Designing an antibody Fv against the flagellar secretion chaperone FliS

The target is FliS from Acidobacteriota: MNPNYGGTAANHYLIQQINGASPERLMFMLLEGAQKFLLQAIAAVRRRDIATRARMVNRVSSIVEELAIRLNHEEGGELVGNLTRIYDWWLKELFEASQRNEAERLETIERQIAEMKTAWAELDQRQSTTQASPLSAQGLVG

The starting Fv has heavy (H:) and light (L:) chains, each numbered sequentially: VH: QVQLVQSGAEVKKPGASVKVSCKASGYTFTDYIMHWVRQAPGQGLEWMGYINPSNGETKYNEKFKGKATMTSDTSASTAYMELSSLRSDDTAVYYCAREDLETKSLAYWGQGTTVTVSS VL: DIVMTQSPSTLSASVGDRVTITCKASQSVPFDFAWYQQKPGKAPKLLISDADELESGVPSRFSGSGSGTEFTLTISSLQPDDFATYFCQQSFLTPYTFGQGTKLEIK

Predicted structure:
Amino acid sequence: MNPNYGGTAANHYLIQQINGASPERLMFMLLEGAQKFLLQAIAAVRRRDIATRARMVNRVSSIVEELAIRLNHEEGGELVGNLTRIYDWWLKELFEASQRNEAERLETIERQIAEMKTAWAELDQRQSTTQASPLSAQGLVG
Amino acid sequence: QVQLVQSGAEVKKPGASVKVSCKASGYTFTDYIMHWVRQAPGQGLEWMGYINPSNGETKYNEKFKGKATMTSDTSASTAYMELSSLRSDDTAVYYCAREDLETKSLAYWGQGTTVTVSS
Amino acid sequence: DIVMTQSPSTLSASVGDRVTITCKASQSVPFDFAWYQQKPGKAPKLLISDADELESGVPSRFSGSGSGTEFTLTISSLQPDDFATYFCQQSFLTPYTFGQGTKLEIK
């Protein structure tokens, strides 16, 4: 019922504020929100709370749509195209797994979101710790 | 039980400064972000900014940069907001409010501090 | 900045009526959206977090819905205690912003 999301206020809000509204930070924030609601959906599936599961999956889907829309406004080669395909797959899988009440499929998406979130956090930190930001120079984010 | 108790009403002349306090109790002060919200007479709510009392980090609404200064005293579990170079349009009720960690909504509010600036 | 625009600005209604207040965001607000109630001389009170989750102690006649750019607050059967001013708020992106408010008055 009460997931310990984000630890203390210092850790949670500091990450949110470190680099202002950079594109990487914004994507991280969106993925954090999606992960939070997806964990709540998984818990709702396991306790058979259909109403809560439906609400949480809809929130996750809305966030994934936001991720997709924001990528479409940035320059990007093949990597942006690949991210768009991942987000499209997540939307389809969220819908199907939710309709079938299949917690394991939702958990797979949650793990993929967690991996993506880590990747965006690492990109943001590399801009502050290297002479060049090789991943930003490669056009991963706009 | 979470409580936010603010300092009393202030009457100031233009050009003066005022420092409003917000004493927190019923929770670990440094675990939560404290916000400041203003409401001019007969008007709506306007977000001014916040302070993270664990490290003193602040974020200001650009409209209030240079006007408002937010600080905290962790040993007193108290947040402060100072308004400088007061003008008559700074007349308002000023609220402190504590953010909920999961929803970022403002679940707990101080009673408000009325600041009146009269020429 | 995300501008939150409420409609109507003033709403007159009778006890027992069903009322709906709308909040429109100038940009998508995918989460961190809330509704507040404020009575004269009092601090605002949080009613609904995350667009549709009632806060503890809030009567079930209040409900919230919407996502993205359009949100609604509904009171299914007005009670005398419900005559107040209502504000929407987004806390998704700084600066956090409130709607201009909707004053709900007795008719």
């Amino acid at each position: 019922m009460n997931p310990n999301y984000g630890g203390t206020a210092a850790n949670h809000y500091l990450i949110q504020q470190i680099n202002g509204a950079s594109p990487e930070r914004l994507m991280f924030m969106l993925l954090e929100g999606a992960q939070k609601f997806l964990l709540q959906a998984i818990a709702a599936v396991r306790r058979r709370d259909i109403a809560t599961r439906a609400r949480m999956v809809n929130r996750v889907s809305s966030i994934v749509e936001e991720l997709a829309i924001r990528l479409n406004h940035e320059e990007g080669g093949e990597l942006v195209g690949n991210l768009t395909r991942i987000y499209d797959w997540w939307l389809k899988e969220l819908f199907e797994a939710s309709q079938r009440n299949e917690a394991e499929r939702l958990e797979t998406i949650e793990r993929q979101i967690a991996e993506m979130k880590t990747a965006w956090a690492e990109l943001d930190q590399r801009q502050s710790t290297t002479q060049a930001s090789p991943l930003s120079a490669q056009g991963l984010v706009g | 039980q979470v409580q936010l108790v603010q300092s009393g009403a202030e009457v100031k002349k233009p050009g003066a400064s005022v420092k409003v306090s917000c004493k927190a109790s019923g929770y670990t002060f440094t675990d939560y972000i404290m916000h400041w919200v203003r409401q001019a007479p007969g008007q709506g709510l306007e977000w001014m900014g916040y302070i993270n009392p664990s490290n003193g980090e602040t974020k200001y609404n650009e409209k209030f940069k240079g006007k408002a200064t937010m600080t905290s005293d962790t040993s007193a579990s108290t947040a402060y907001m100072e308004l400088s170079s007061l003008r008559s349009d700074d007349t308002a009720v000023y609220y402190c409010a504590r953010e909920d960690l999961e929803t970022k909504s403002l679940a707990y509010w101080g009673q408000g501090t009325t600041v009146t600036v009269s020429s | 900045d995300i501008v939150m625009t409420q409609s109507p600005s003033t709403l007159s209604a009778s006890v027992g009526d069903r009322v709906t207040i709308t909040c429109k965001a100038s940009q998508s607000v995918p989460f961190d959206f809330a509704w507040y109630q404020q009575k004269p001389g009092k601090a605002p009170k949080l009613l609904i977090s995350d667009a549709d989750e009632l806060e503890s102690g809030v009567p079930s006649r209040f409900s919230g819905s919407g996502s993205g750019t359009e949100f609604t607050l509904t009171i299914s059967s007005l009670q005398p205690d419900d005559f107040a001013t209502y504000f929407c708020q987004q806390s998704f992106l700084t600066p956090y912003t409130f709607g201009q408010g909707t004053k709900l008055e007795i008719k």

Nothing here is measured in an assay; every structure and every effect on binding is a model's prediction.

1. H:S54D replaces a CDR-H2 serine whose contacts are unknown, because the starting Fv cannot be placed reliably on FliS. Does the variant retain, exceed or fall short of the starting design's predicted binding? It roughly retains it, and the start remains the running best. The placement is still uncertain, so no contact explains the result.

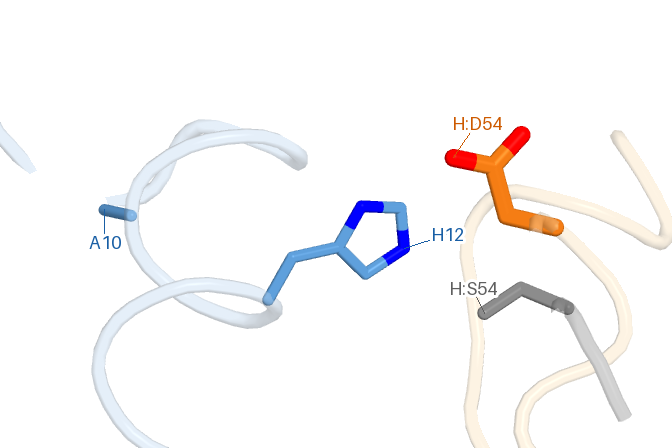
H:S54D is shown near target Ala10 and His12, with the old side chain gray, the new one orange and target residues blue. Dashes in these pictures mark polar contacts in a single prediction; the text goes by what most predictions agree on, which may be fewer bonds.

2. L:D50M swaps a CDR-L2 aspartate, also without known partners, for methionine. Is this variant predicted to bind worse than the running best? Yes, it is worse, and the mutation is dropped. The lost negative charge may matter, but neither design has a dependable pose to confirm that.

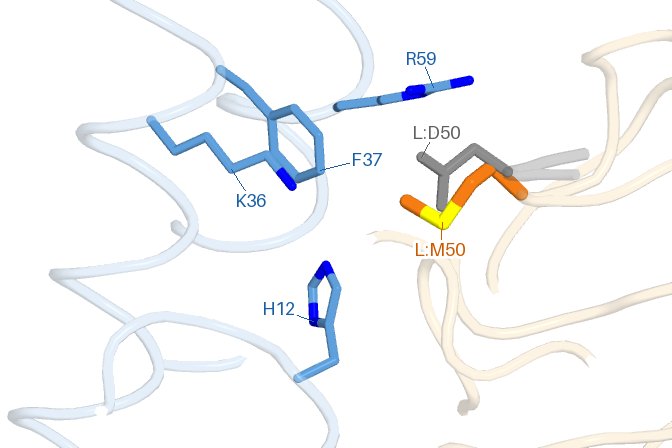
L:D50M is shown with target His12, Lys36, Phe37 and Arg59.

3. L:P30V replaces a CDR-L1 proline that has no established contacts. If the budget covers only variants that improve binding, does it qualify? It qualifies; predicted binding rises sharply, and this becomes the running best. The Fv now takes a well-defined pose, with L:Val30 resting against Ile63 on a target helix. Valine plausibly suits this hydrophobic spot, and removing proline may also free the loop's backbone.

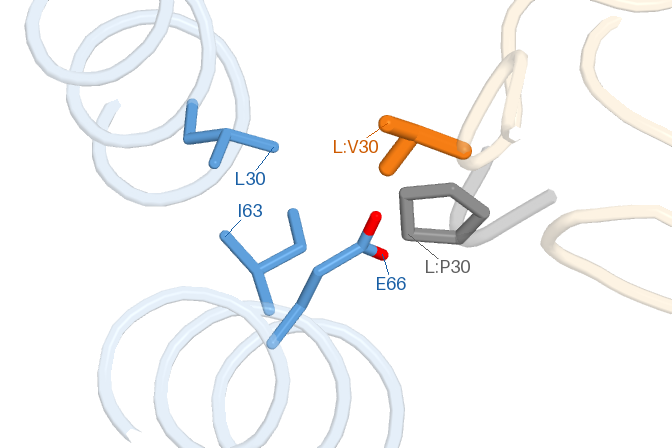
L:P30V is shown with target Leu30, Ile63 and Glu66.

4. L:S28T, L:V30A and L:D52R come together. L:Ser28 hydrogen-bonds to target Glu66, L:Val30 touches target Ile63, and L:Asp52 forms salt bridges with target Arg55 and Arg59. How does predicted binding compare with the running best? It falls far short, and the variant is discarded. No reliable pose remains. An arginine facing target arginines probably causes repulsion, but this step cannot separate that from the CDR-L1 changes.

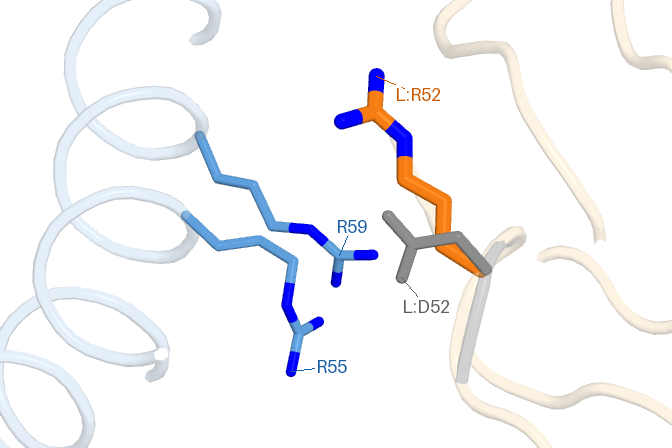
L:D52R, laid onto the earlier design's pose, is shown with target Arg55 and Arg59.

5. H:Y50S, H:S54T and L:F92R alter both chains. H:Tyr50 hydrogen-bonds to the backbone of target Gln16, H:Ser54 grazes target Asn11, and L:Phe92 in CDR-L3 lies against target Leu26 and Met29. Is the variant predicted to bind worse than the running best? Yes, far worse, so it is dropped. Its placement becomes uncertain. A charge on that hydrophobic patch is a likely cause, though the heavy-chain mutations may contribute.

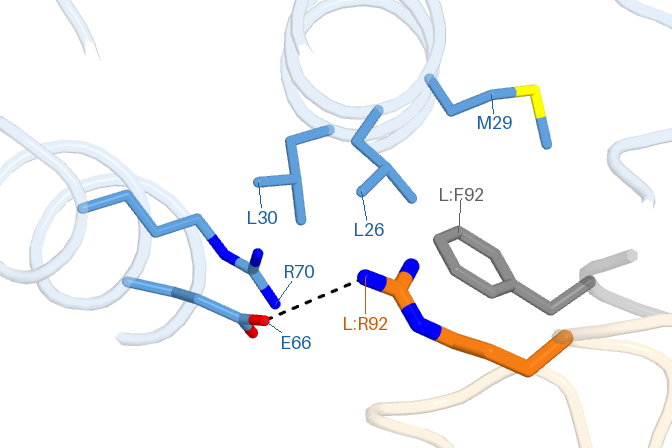
L:F92R is shown with target Leu26, Met29, Leu30, Glu66 and Arg70.

6. L:F92N changes only the phenylalanine that covers target Leu26 and Met29. Does it earn a place on a budget reserved for improvements? It doesn't; predicted binding drops steeply. The Fv again has no settled pose, and here a single mutation is responsible. A small polar amide presumably cannot replace the ring's broad nonpolar surface.

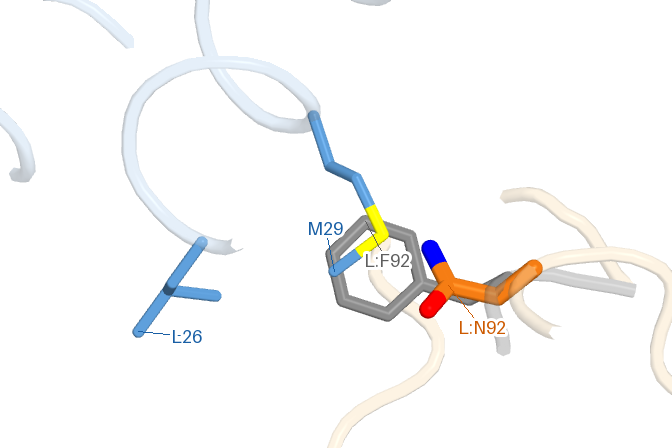
L:F92N is shown with target Leu26 and Met29.

7. L:S91V replaces a CDR-L3 serine that makes no lasting contact with FliS. Does the variant match, exceed or trail the running best in predicted binding? It exceeds it and becomes the new running best. L:Val91 makes no lasting contact either, but the pose shifts. Direct contacts do not explain the gain; valine may help position the loop that carries L:Phe92.

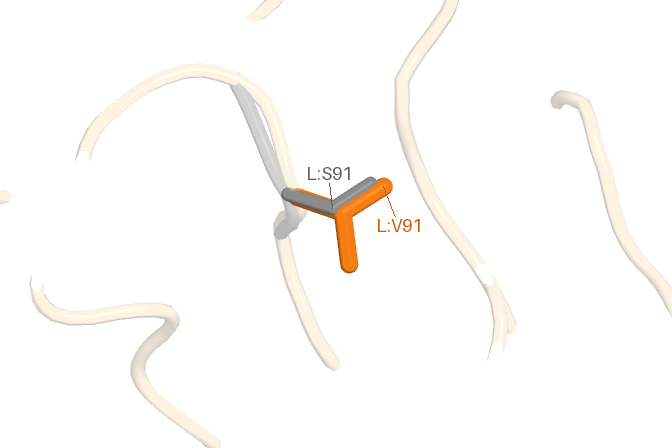
L:S91V is shown with the old binder laid onto the new pose and no target residue close enough to draw.

8. H:E102L replaces a CDR-H3 glutamate that has a backbone hydrogen bond with target Lys36. Is predicted binding worse than that of the running best? No, it is about equivalent, and the running best stays as it is. H:Leu102 keeps the same bond, which appears to depend little on the side chain at this position.

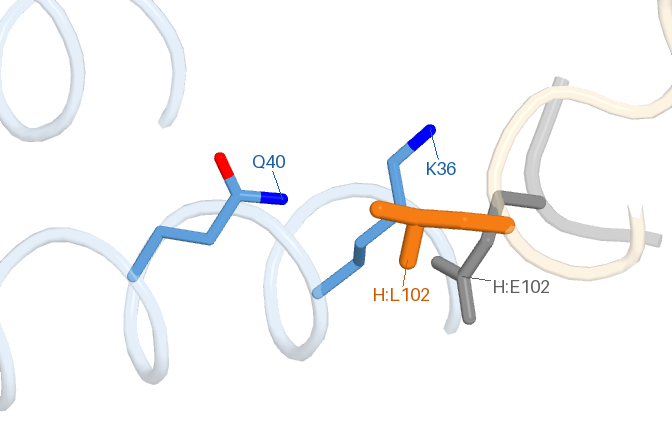
H:E102L is shown with target Lys36 and Gln40.

9. L:S28G removes the side chain of the CDR-L1 serine that hydrogen-bonds to target Glu66. With room only for better binders, does it qualify? It doesn't; modelled binding is much weaker. L:Gly28 has no stable contact with FliS, and the pose moves. The serine hydroxyl probably anchors the loop to the target's carboxylate, and glycine may add unhelpful flexibility.

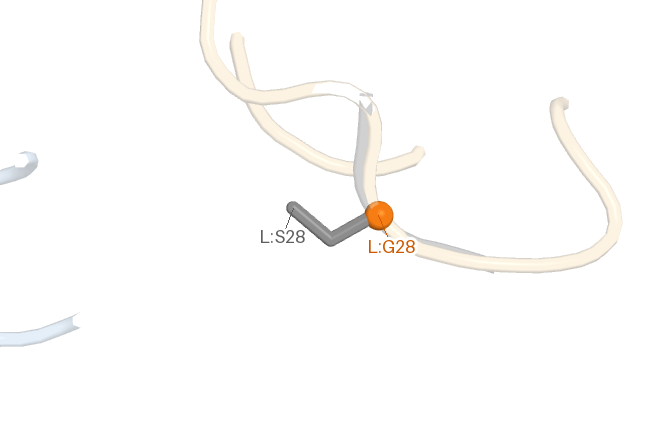
L:S28G is shown with the old binder laid onto the new pose and no target residue within drawing range.

10. H:Y50Q, H:E102I and L:F31E are combined. H:Tyr50 now has no steady partner, H:Glu102 has its backbone bond with target Lys36, and L:Phe31 in CDR-L1 nestles among target Phe37, Arg59, Ser62 and Ile63. Does predicted binding hold, rise or fall against the running best? It falls a long way, and none of the mutations is kept. The variant cannot be placed with confidence. Losing the well-surrounded L:Phe31 ring is the likeliest cause, although that mutation is not tested alone.

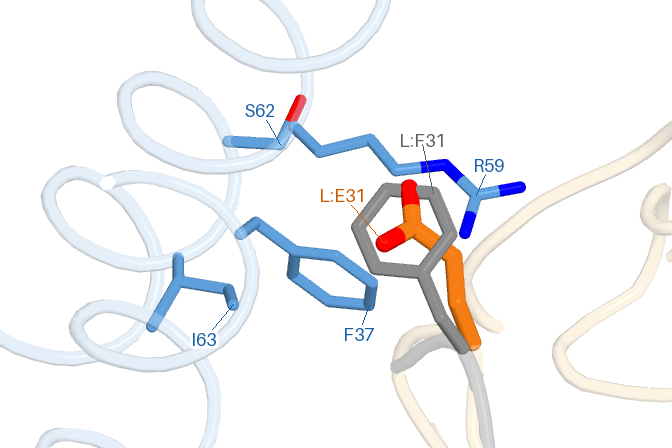
L:F31E, laid onto the earlier design's pose, is shown with target Phe37, Arg59, Ser62 and Ile63.

11. L:F92S replaces the phenylalanine that now sits against target Leu26 and Leu30. Is the variant expected to bind worse than the running best? Yes, much worse, and it is set aside. L:Ser92 only brushes target Met29. The pose shifts and L:Val30 picks up target Leu30, but this does not compensate. As with asparagine, a small polar residue seems unable to cover the hydrophobic patch.

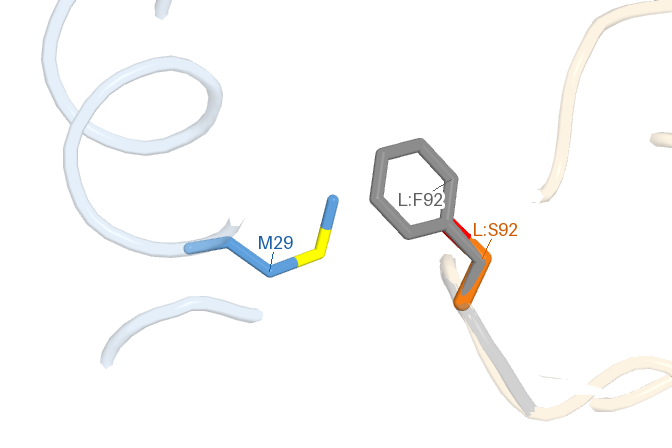
L:F92S is shown with target Met29, the old binder laid onto the new pose.

12. H:E102L is joined by L:D52E and L:E53D in CDR-L2. H:Glu102 has the backbone bond with target Lys36, L:Asp52 pairs with target Arg55 and Arg59, and L:Glu53 pairs with target Arg55. Does the set qualify when only gains count? It qualifies; predicted binding goes up, and all three mutations enter the running best. In a shifted pose, L:Glu52 and L:Asp53 both form salt bridges with target Arg59. H:Leu102 keeps its bond, while L:Asp50 loses a backbone hydrogen bond with target Arg59. Since H:E102L alone is neutral, the gain may come from the acidic pair, which changes reach while keeping its charge.

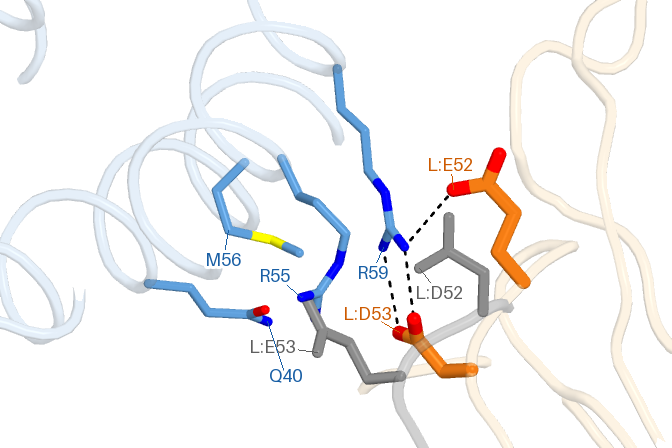
L:D52E and L:E53D are shown with target Gln40, Arg55, Met56 and Arg59.

13. H:K59L, L:S28P and L:E52D are made together. H:Lys59 in CDR-H2 has no regular contact, L:Ser28 bonds to target Glu66, and L:Glu52 pairs with target Arg59. Does the variant retain, exceed or fall short of the running best's predicted binding? It falls far short and is dropped. As the pose moves, L:Pro28 hardly reaches target Glu66, and L:Val30 loses its contact there. H:Leu59 and H:Leu101 now touch target Asn19 and Thr8, respectively. L:Asp52 bridges target Arg55 and Arg59, L:Asp53 gains target Arg55, and L:Asp50 regains its backbone bond. Proline lacks serine's hydroxyl, so the loss at target Glu66 may outweigh these additions, consistent with step 9.

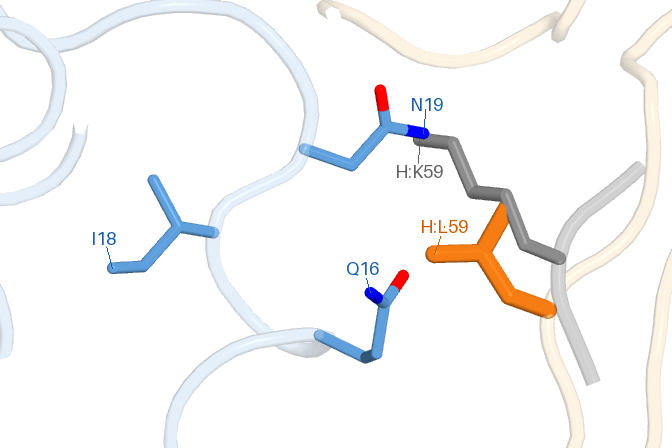
H:K59L is shown with target Gln16, Ile18 and Asn19.

14. H:K104L replaces a CDR-H3 lysine with no persistent target contact. Is predicted binding worse than that of the running best? Yes, far worse, so the lysine stays. H:Leu104 also lacks a steady partner, yet the pose shifts and both L:Ser28 and L:Val30 lose hold of target Glu66. The effect looks indirect, perhaps acting through the shape of CDR-H3 or its fit against the light chain.

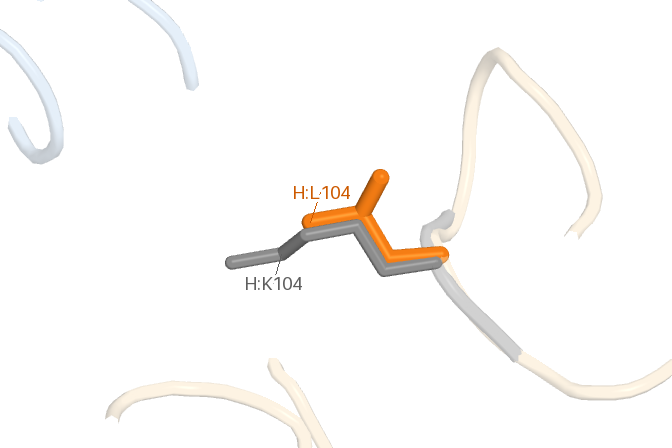
H:K104L is shown with the old binder laid onto the new pose and no target residue near enough to draw.

15. H:L102Y, L:V30I and L:E52D are combined. H:Leu102 has the backbone bond with target Lys36, L:Val30 lies against target Leu30 and Glu66, and L:Glu52 pairs with target Arg59. Does the variant merit a budget meant for improvements? It doesn't; predicted binding goes down. H:Tyr102 keeps the bond, but the pose shifts and L:Ile30 meets target Ile63 instead. L:Asp52 bridges target Arg55 and Arg59, L:Asp53 switches from target Arg59 to Arg55, and L:Asp50 recovers its backbone bond. Added bulk or the rearranged salt bridges could be responsible, and no mutation is isolated.

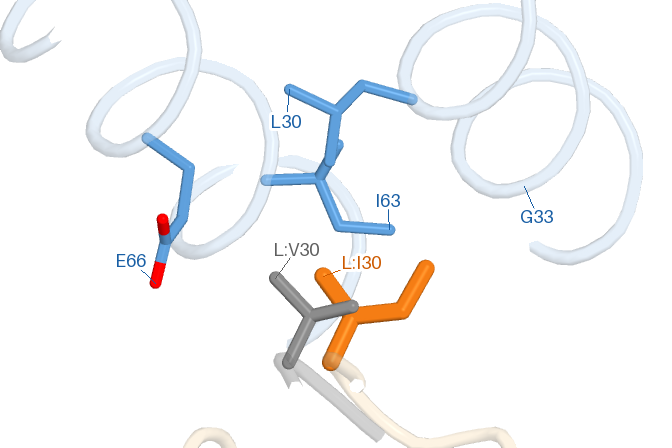
L:V30I is shown with target Leu30, Gly33, Ile63 and Glu66.

16. H:Y50R and H:E57S in CDR-H2, with L:Y96N in CDR-L3, replace residues that have no sustained contact with FliS. Does the variant keep, beat or miss the running best's predicted binding? It roughly keeps it, and the running best is unchanged. The new residues do not engage the target steadily either, which may be why such different chemistry is tolerated.

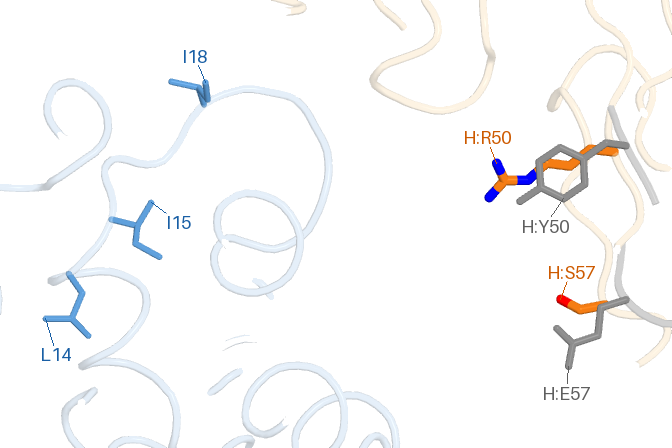
H:Y50R and H:E57S are shown with target Leu14, Ile15 and Ile18.

The best design overall comes from step 12 and carries H:E102L, L:P30V, L:D52E, L:E53D and L:S91V. It has a confidently modelled interface and is predicted to bind far better than the start.

Its sequence is: VH: QVQLVQSGAEVKKPGASVKVSCKASGYTFTDYIMHWVRQAPGQGLEWMGYINPSNGETKYNEKFKGKATMTSDTSASTAYMELSSLRSDDTAVYYCAREDLLTKSLAYWGQGTTVTVSS VL: DIVMTQSPSTLSASVGDRVTITCKASQSVVFDFAWYQQKPGKAPKLLISDAEDLESGVPSRFSGSGSGTEFTLTISSLQPDDFATYFCQQVFLTPYTFGQGTKLEIK

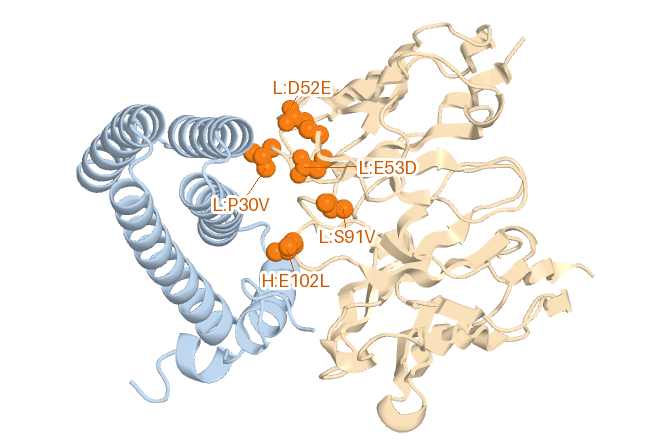
The final complex is shown with FliS pale blue, the Fv pale orange and the side chains that differ from the start as orange spheres.

What does FliS want from a binder? The predictions favor an interface carried mainly by the light chain against the target's helices. Large hydrophobic side chains form its core: L:Phe92 covers target Leu26, Met29 and Leu30, with L:Leu93 also on Leu26 and Met29, while L:Phe31 sits among target Phe37, Arg59, Ser62 and Ile63. Beside them, the predictions favor a compact nonpolar residue, L:Val30, against target Leu30 and Glu66, and a small hydrogen-bond donor, L:Ser28, for that same glutamate.

The target's basic residues are best met by an acidic CDR-L2. L:Asp50 pairs with target Lys36 and touches target Phe37, while L:Glu52 and L:Asp53 converge on target Arg59. H:Leu102 adds a backbone bond with target Lys36 that glutamate and tyrosine also make. L:Val91 and H:Lys104 are favored despite lacking steady contacts.

The predictions argue against polar replacements for L:Phe92 and against losing the hydroxyl of L:Ser28. More tentatively, they disfavor a charge in place of L:Phe31 and the removal of acids from CDR-L2. Extra contacts elsewhere do not ensure better predicted binding, particularly when the hold on target Glu66 is lost.